Client: The target is a tetratricopeptide repeat protein from Fusobacterium: MENYSLAANYEKTGDYENAAKYYHKVITEENRRDTWIYKKAGAAFKKTRRYAEALDCYKKAKEFNGKSSSKEIDAEIAWLERKIK

The starting antibody Fv, numbered sequentially along each chain, is: VH: EVQLQESGPSLVKPSQTLSLTCSVTGDSVTSGPWSWIRKFPGNKLEYMGYISSSGSTNYHPSLKSRISITRDTSKNQYYLQLNSVTTEDTATYYCASQSKYVWGAGTTVTVSS VL: DIVLTQSPATLSVTPGDSVSLSCRASQSISFFLHWYQQKSHESPRLLIKYADELQSGIPSRFSGSGSGTDFTLSINSVETEDFGMYFCQQVFPYPFTFGGGTKLEIK

Modelled complex:
Amino acid sequence: MENYSLAANYEKTGDYENAAKYYHKVITEENRRDTWIYKKAGAAFKKTRRYAEALDCYKKAKEFNGKSSSKEIDAEIAWLERKIK
Amino acid sequence: EVQLQESGPSLVKPSQTLSLTCSVTGDSVTSGPWSWIRKFPGNKLEYMGYISSSGSTNYHPSLKSRISITRDTSKNQYYLQLNSVTTEDTATYYCASQSKYVWGAGTTVTVSS
Amino acid sequence: DIVLTQSPATLSVTPGDSVSLSCRASQSISFFLHWYQQKSHESPRLLIKYADELQSGIPSRFSGSGSGTDFTLSINSVETEDFGMYFCQQVFPYPFTFGGGTKLEIK
């Protein structure tokens, strides 16, 4: 929970590089993997123009969304794939 | 405390399938990503792939056609299968926890006729 | 794939010397770099995570710095137990990659 709070605070203050780092720690060190965390990490990577990293996060967010569809997640993936091409 | 131990053959003939087992203690094999990494003669390391908590896998692109990573939750083990080996696959093979940064001691596999 | 170039390949030093090991990435990887130590016949041991975070249980003579493409592992006053191989690892995005290693050896 400390890492999530740090990430959220960095995101709120516009430090998206640190936001992405601490969201990555939530995923990897705390082994918390869900649609919400991957969307937050993806948005932070996108803000820092790390599009390959953002794309990986949104694809993971879609995977954890299960059979549910999300127009937001699909749109982000499509945008990022075009940007990387 | 998480501990990992590799087991399997030390010698495999070319064109055969290399099969290795990682036994996990102190954690569940379903709790996080579990990796296979190998070190070639000359100390070059290659991250081969991992199996996630959901059971989905990610493989190094150069190995995609011949690698398989699987698990058995009842034995708390996960496995590497590498098909059609050549002498270039001679290496020390490690299993590792991605989330805990813990590696097994490694097992050396020689591919030779 | 992101290529990590470690230099020097071999570093010969006397115990008590302070040293720096370099890892350079072929493109920016922000802070997503870890440093491992591997001594003969042992598993790799994590020293530094996310470029500059000292792992619990690692002596404070080890430190890391850098971001983006240029990273440094520093050892202040090398001790005899420090001789061995040092690897950097890029940990985001996939595929994860390793540097070629630096051998720290006694002079």

Consultant: Every structure and binding effect I describe is computed, not measured.

Client: How does predicted binding shift, if at all, with heavy Y101W + light I29V?

Consultant: It shifts sharply downward. Heavy Y101, in CDR-H3, lies against target E29 and hydrogen-bonds to it, while light I29 only grazes target R50. The variant cannot be placed reliably. Losing the tyrosine hydroxyl may matter, but the two replacements cannot be separated. The starting design remains the incumbent.

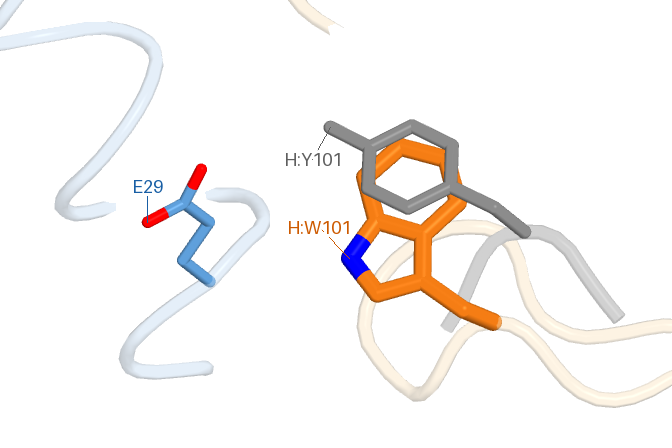
Heavy Y101W beside target E29, with the old side chain gray, the new one orange and the target blue. Here and below, any dashes link polar atoms that lie close in one sampled model; the discussion ignores those that don't recur across predictions.

Client: Is predicted binding lower or higher after light F32D?

Consultant: Much lower. This CDR-L1 ring rests against target K21, H24 and F45, and with aspartate there is no dependable pose. A small, charged group probably cannot replace that broad nonpolar contact, even with a lysine nearby.

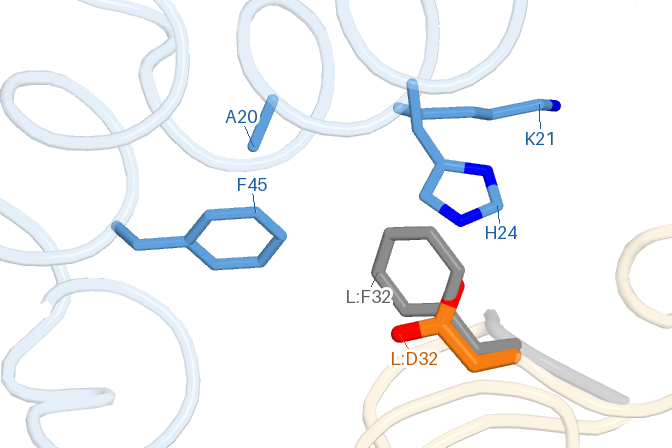
Light F32D, laid onto the earlier pose, with target A20, K21, H24 and F45.

Client: Would you expect light F31M + F96L to destabilise the complex?

Consultant: No, it is likely stabilised. Light M31 keeps the phenylalanine's contacts with target E17 and K21, and light 96 has no steady contact either way. Light F32 now reaches target A20, and the backbones of light S28 and V91 bond to target R50 and H24 respectively, although light Y50 loses its bond to target T28. The loops may settle better, through either replacement or both. This becomes the incumbent.

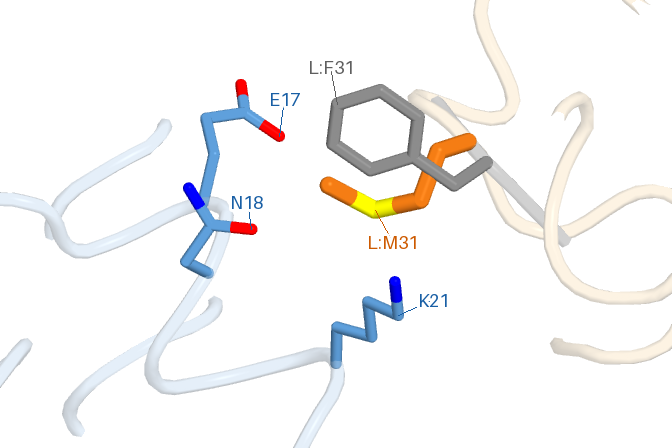
Light F31M with target E17, N18 and K21.

Client: Which way does heavy S99T + Y101R move predicted binding?

Consultant: Far downward. Heavy 99 moves from target E29 to T28, and light F32 loses target A20. Arginine might seem a natural partner for E29, yet it makes no lasting contact where the tyrosine both packed and bonded. Neither replacement is kept.

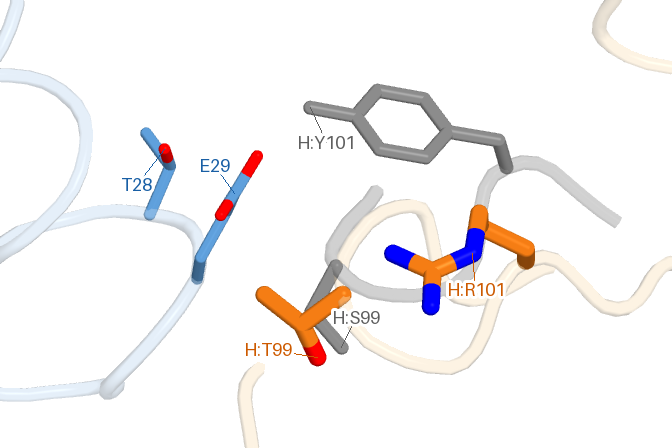
Heavy S99T + Y101R with target T28 and E29.

Client: Is modelled binding lower or higher after heavy S53T + N58R?

Consultant: Higher. In CDR-H2, heavy T53 preserves the serine's hydrogen bond to target N31. Heavy N58 only brushed target K60, whereas arginine forms a salt bridge with target D56, despite lying near K60's like charge. That bridge is a plausible cause, though this step does not isolate it. Both replacements join the incumbent.

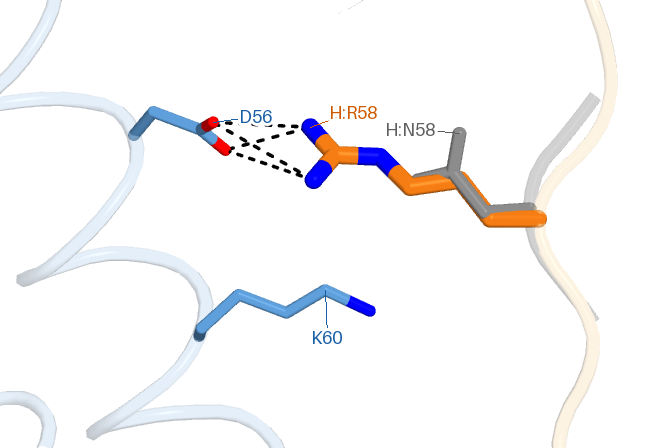
Heavy N58R with target D56 and K60.

Client: Would heavy Y101N + light F32W be expected to destabilise the complex?

Consultant: Yes, severely, and no trustworthy pose emerges. Asparagine may be too short to cover target E29, and tryptophan too bulky for the space among target A20, K21, H24 and F45. Either could be responsible, and the incumbent stays.

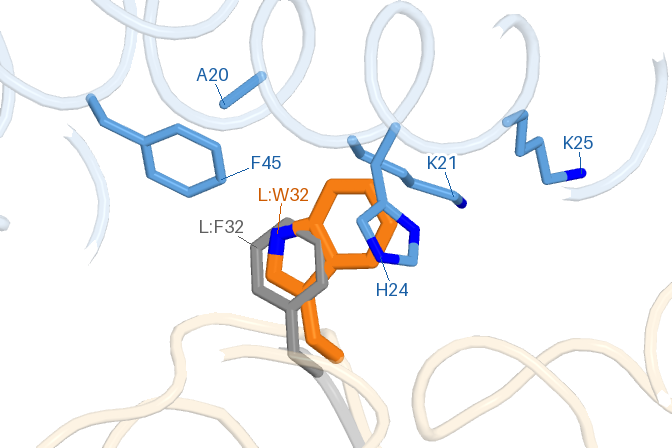
Light F32W, laid onto the earlier pose, with target A20, K21, H24, K25 and F45.

Client: Does predicted binding shift with heavy S99T + light E53D?

Consultant: It drops steeply. Light E53, in CDR-L2, forms salt bridges with target K21 and K25, but the shorter aspartate reaches only K21. Heavy T99 merely skims target T28 and E29, where serine sat against E29. Reach may matter as much as charge, though the threonine could share the blame.

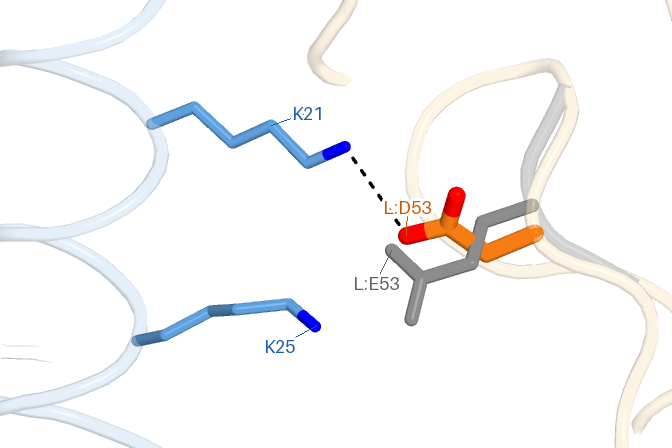
Light E53D with target K21 and K25.

Client: Is computed binding lower or higher after heavy Y50R + T53A?

Consultant: Neither; essentially the same. Heavy Y50 hardly met target R33 and K60, and arginine puts a like charge near them. Alanine gives up the hydrogen bond to target N31, while bonds from heavy Q98 to target R33 and light V91 to target H24 also vanish. The contacts don't explain why this costs so little. The incumbent stays.

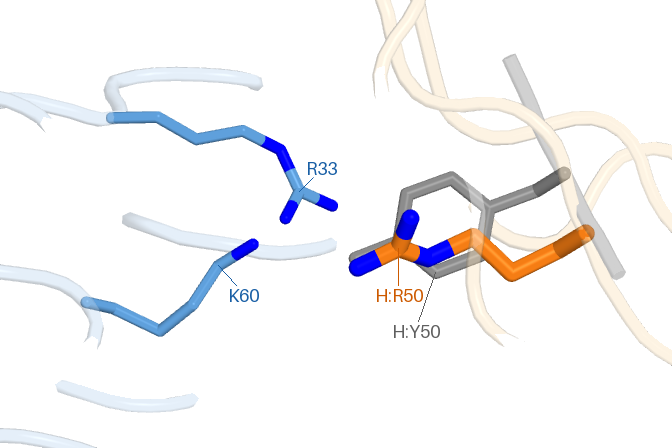
Heavy Y50R with target R33 and K60.

Client: Would you expect light F32I + Y50F to destabilise the complex?

Consultant: Yes, greatly, and the pose becomes uncertain. Light Y50 lies along target K21, H24 and K25 and hydrogen-bonds to H24. Phenylalanine lacks its hydroxyl, while isoleucine removes the flat ring at light 32. Both still suit nonpolar packing, so I infer that precise shape or bonding matters here.

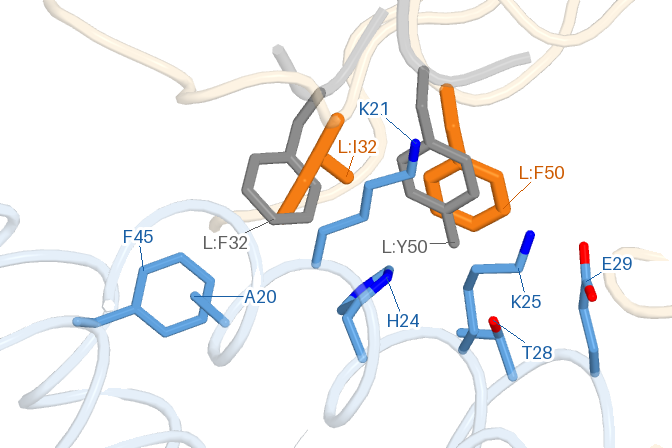
Light F32I + Y50F with target A20, K21, H24, K25, T28, E29 and F45.

Client: How does predicted binding respond to light M31E + P93L?

Consultant: It falls a long way, with no reliable placement. Light M31 sits against target E17 and K21, and light P93 against target E53. Glutamate may be repelled by E17, and removing proline may reshape CDR-L3. I cannot apportion the loss.

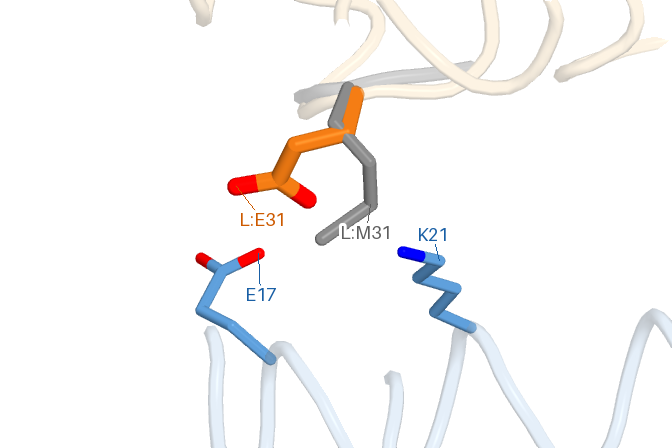
Light M31E, laid onto the earlier pose, with target E17 and K21.

Client: Is predicted binding lower or higher after heavy P33A?

Consultant: Higher. This CDR-H1 proline pressed against target R33, whereas alanine only grazes N31 and R33. Heavy Q98 now meets target T28, and heavy S99 gains a hydrogen bond to target N31 as heavy T53 loses its own. The smaller residue may let CDR-H3 settle closer. This is the new incumbent.

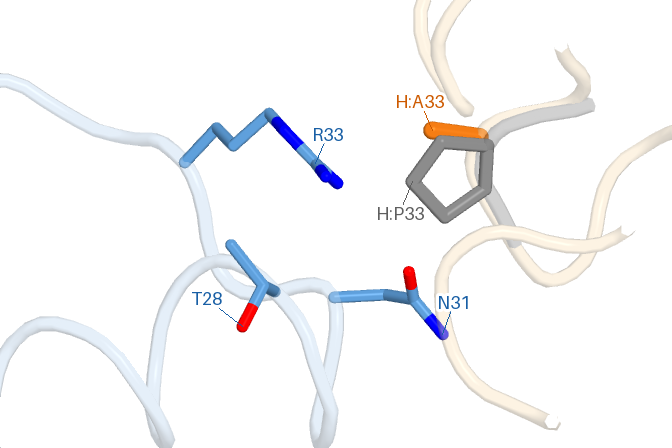
Heavy P33A with target T28, N31 and R33.

Client: Would you expect light Y50K to destabilise the complex?

Consultant: Yes, badly; no convincing pose remains. Lysine removes the ring and its hydrogen bond to target H24, and would bring positive charge beside target K21 and K25. As the only replacement in this step, it points directly to the tyrosine's importance.

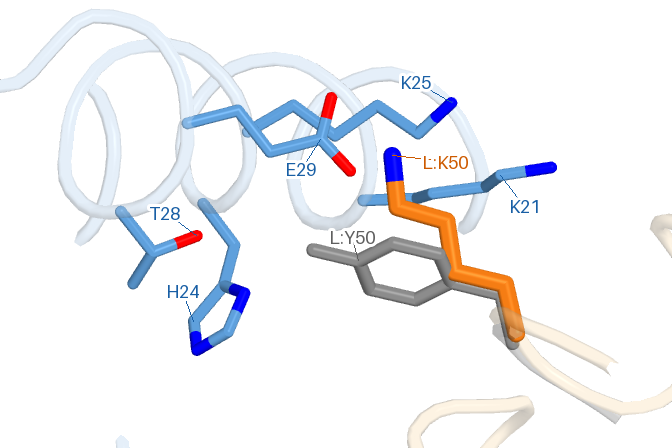
Light Y50K, laid onto the earlier pose, with target K21, H24, K25, T28 and E29.

Client: Does heavy S31R shift modelled binding?

Consultant: Not appreciably. Heavy S31 bonds to target N31 through its backbone, while the arginine variant makes only glancing contact there. That bond appears dispensable, but with no gain the incumbent stays.

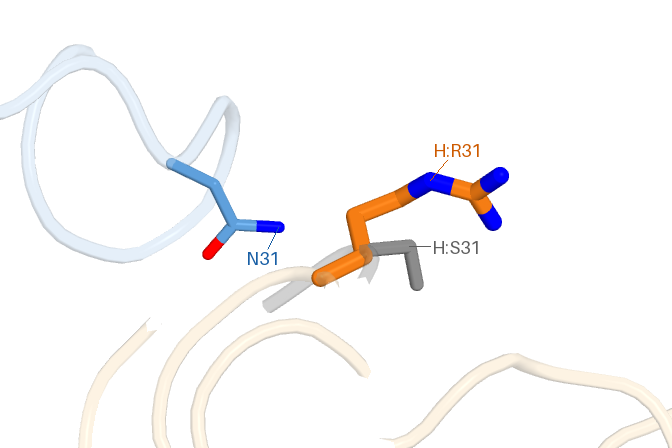
Heavy S31R with target N31.

Client: Is predicted binding lower or higher after heavy A33L + S52N?

Consultant: Far lower. Leucine contacts target T28 and R33 more fully than alanine, and heavy N52 brushes target F64 as well as R33. Heavy S99 gains a bond to T28's backbone, but heavy Q98 loses T28 and R33, and heavy S31 its bond to target N31. Leucine may crowd out Q98, consistent with alanine's advantage over proline, though asparagine could contribute.

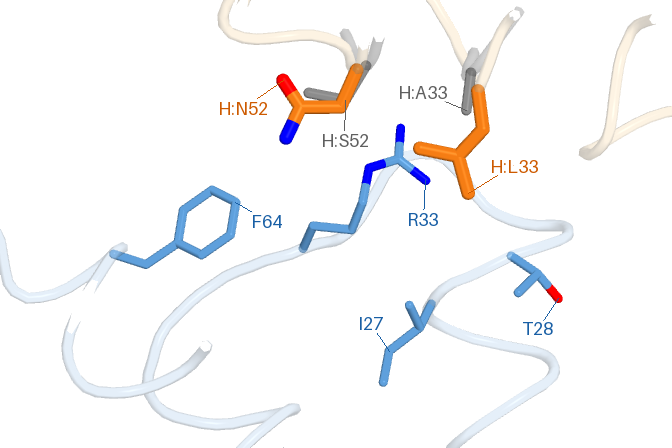
Heavy A33L + S52N with target I27, T28, R33 and F64.

Client: Would you expect heavy G32Y to destabilise the complex?

Consultant: No, stability likely stays the same. Tyrosine rests on target N31, which glycine scarcely reached, and light V91 packs against target H24. However, heavy S31 loses its bond to N31, and heavy Q98 its contact with target T28. These changes may cancel, and the replacement is not kept.

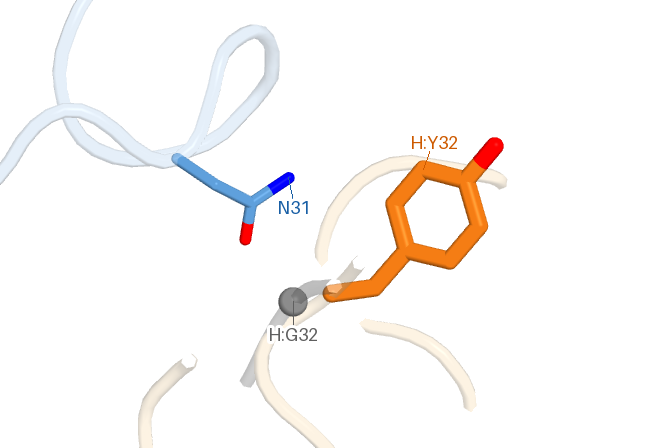
Heavy G32Y with target N31.

Client: How does predicted binding shift with heavy S54G?

Consultant: It holds level. Serine only skimmed target F64, and glycine has no steady contact. Heavy S52 gains packing with target R33 and heavy S56 a hydrogen bond to target E63, while heavy S31 loses its bond to target N31. The position seems peripheral, and the incumbent stays.

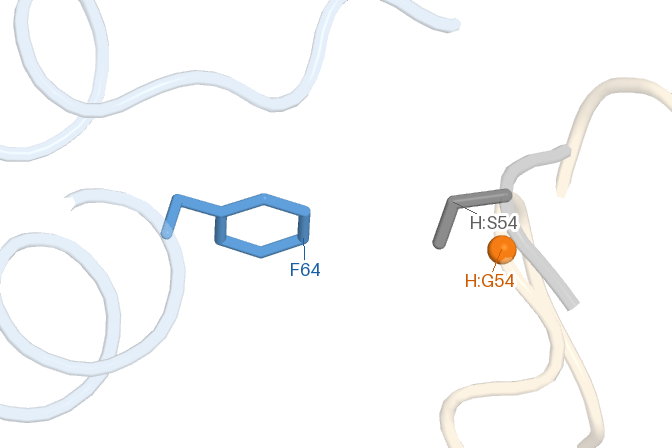
Heavy S54G with target F64.

Client: Which design is best overall?

Consultant: The one carrying heavy P33A + S53T + N58R and light F31M + F96L. It has a confidently modelled interface and is predicted to bind far better than the start: VH: EVQLQESGPSLVKPSQTLSLTCSVTGDSVTSGAWSWIRKFPGNKLEYMGYISTSGSTRYHPSLKSRISITRDTSKNQYYLQLNSVTTEDTATYYCASQSKYVWGAGTTVTVSS VL: DIVLTQSPATLSVTPGDSVSLSCRASQSISMFLHWYQQKSHESPRLLIKYADELQSGIPSRFSGSGSGTDFTLSINSVETEDFGMYFCQQVFPYPLTFGGGTKLEIK

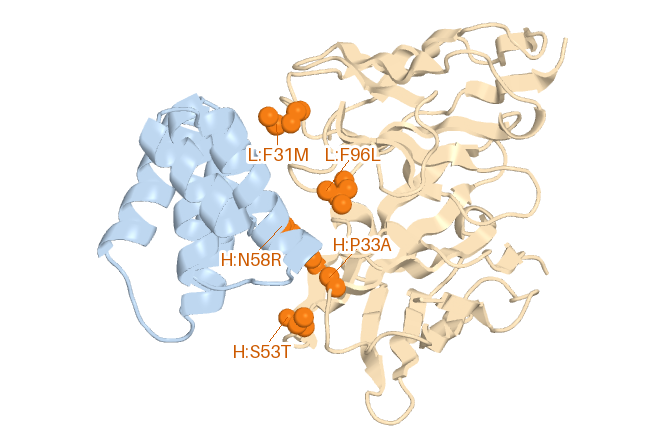
The whole final complex, with the target pale blue, the binder pale orange and side chains that differ from the start as orange spheres.

Client: What does this target want from a binder?

Consultant: The predictions favor aromatics on the helical face around target K21 and H24: phenylalanine at light 32 and tyrosine at light 50, with light F92 alongside, though that was never varied. They favor keeping light E53 long enough to reach target K21 and K25, and heavy S99 and Y101 against target E29, although that evidence comes from paired replacements. Heavy 33 does best small, light 31 suits a nonpolar residue such as methionine, and arginine at heavy 58 can pair with target D56.

They argue against charge at light 32 or 50, and suggest caution with bulk at heavy 33 or the loss of light P93. Heavy 31, 32 and 54 tolerate the replacements tried, without predicted benefit.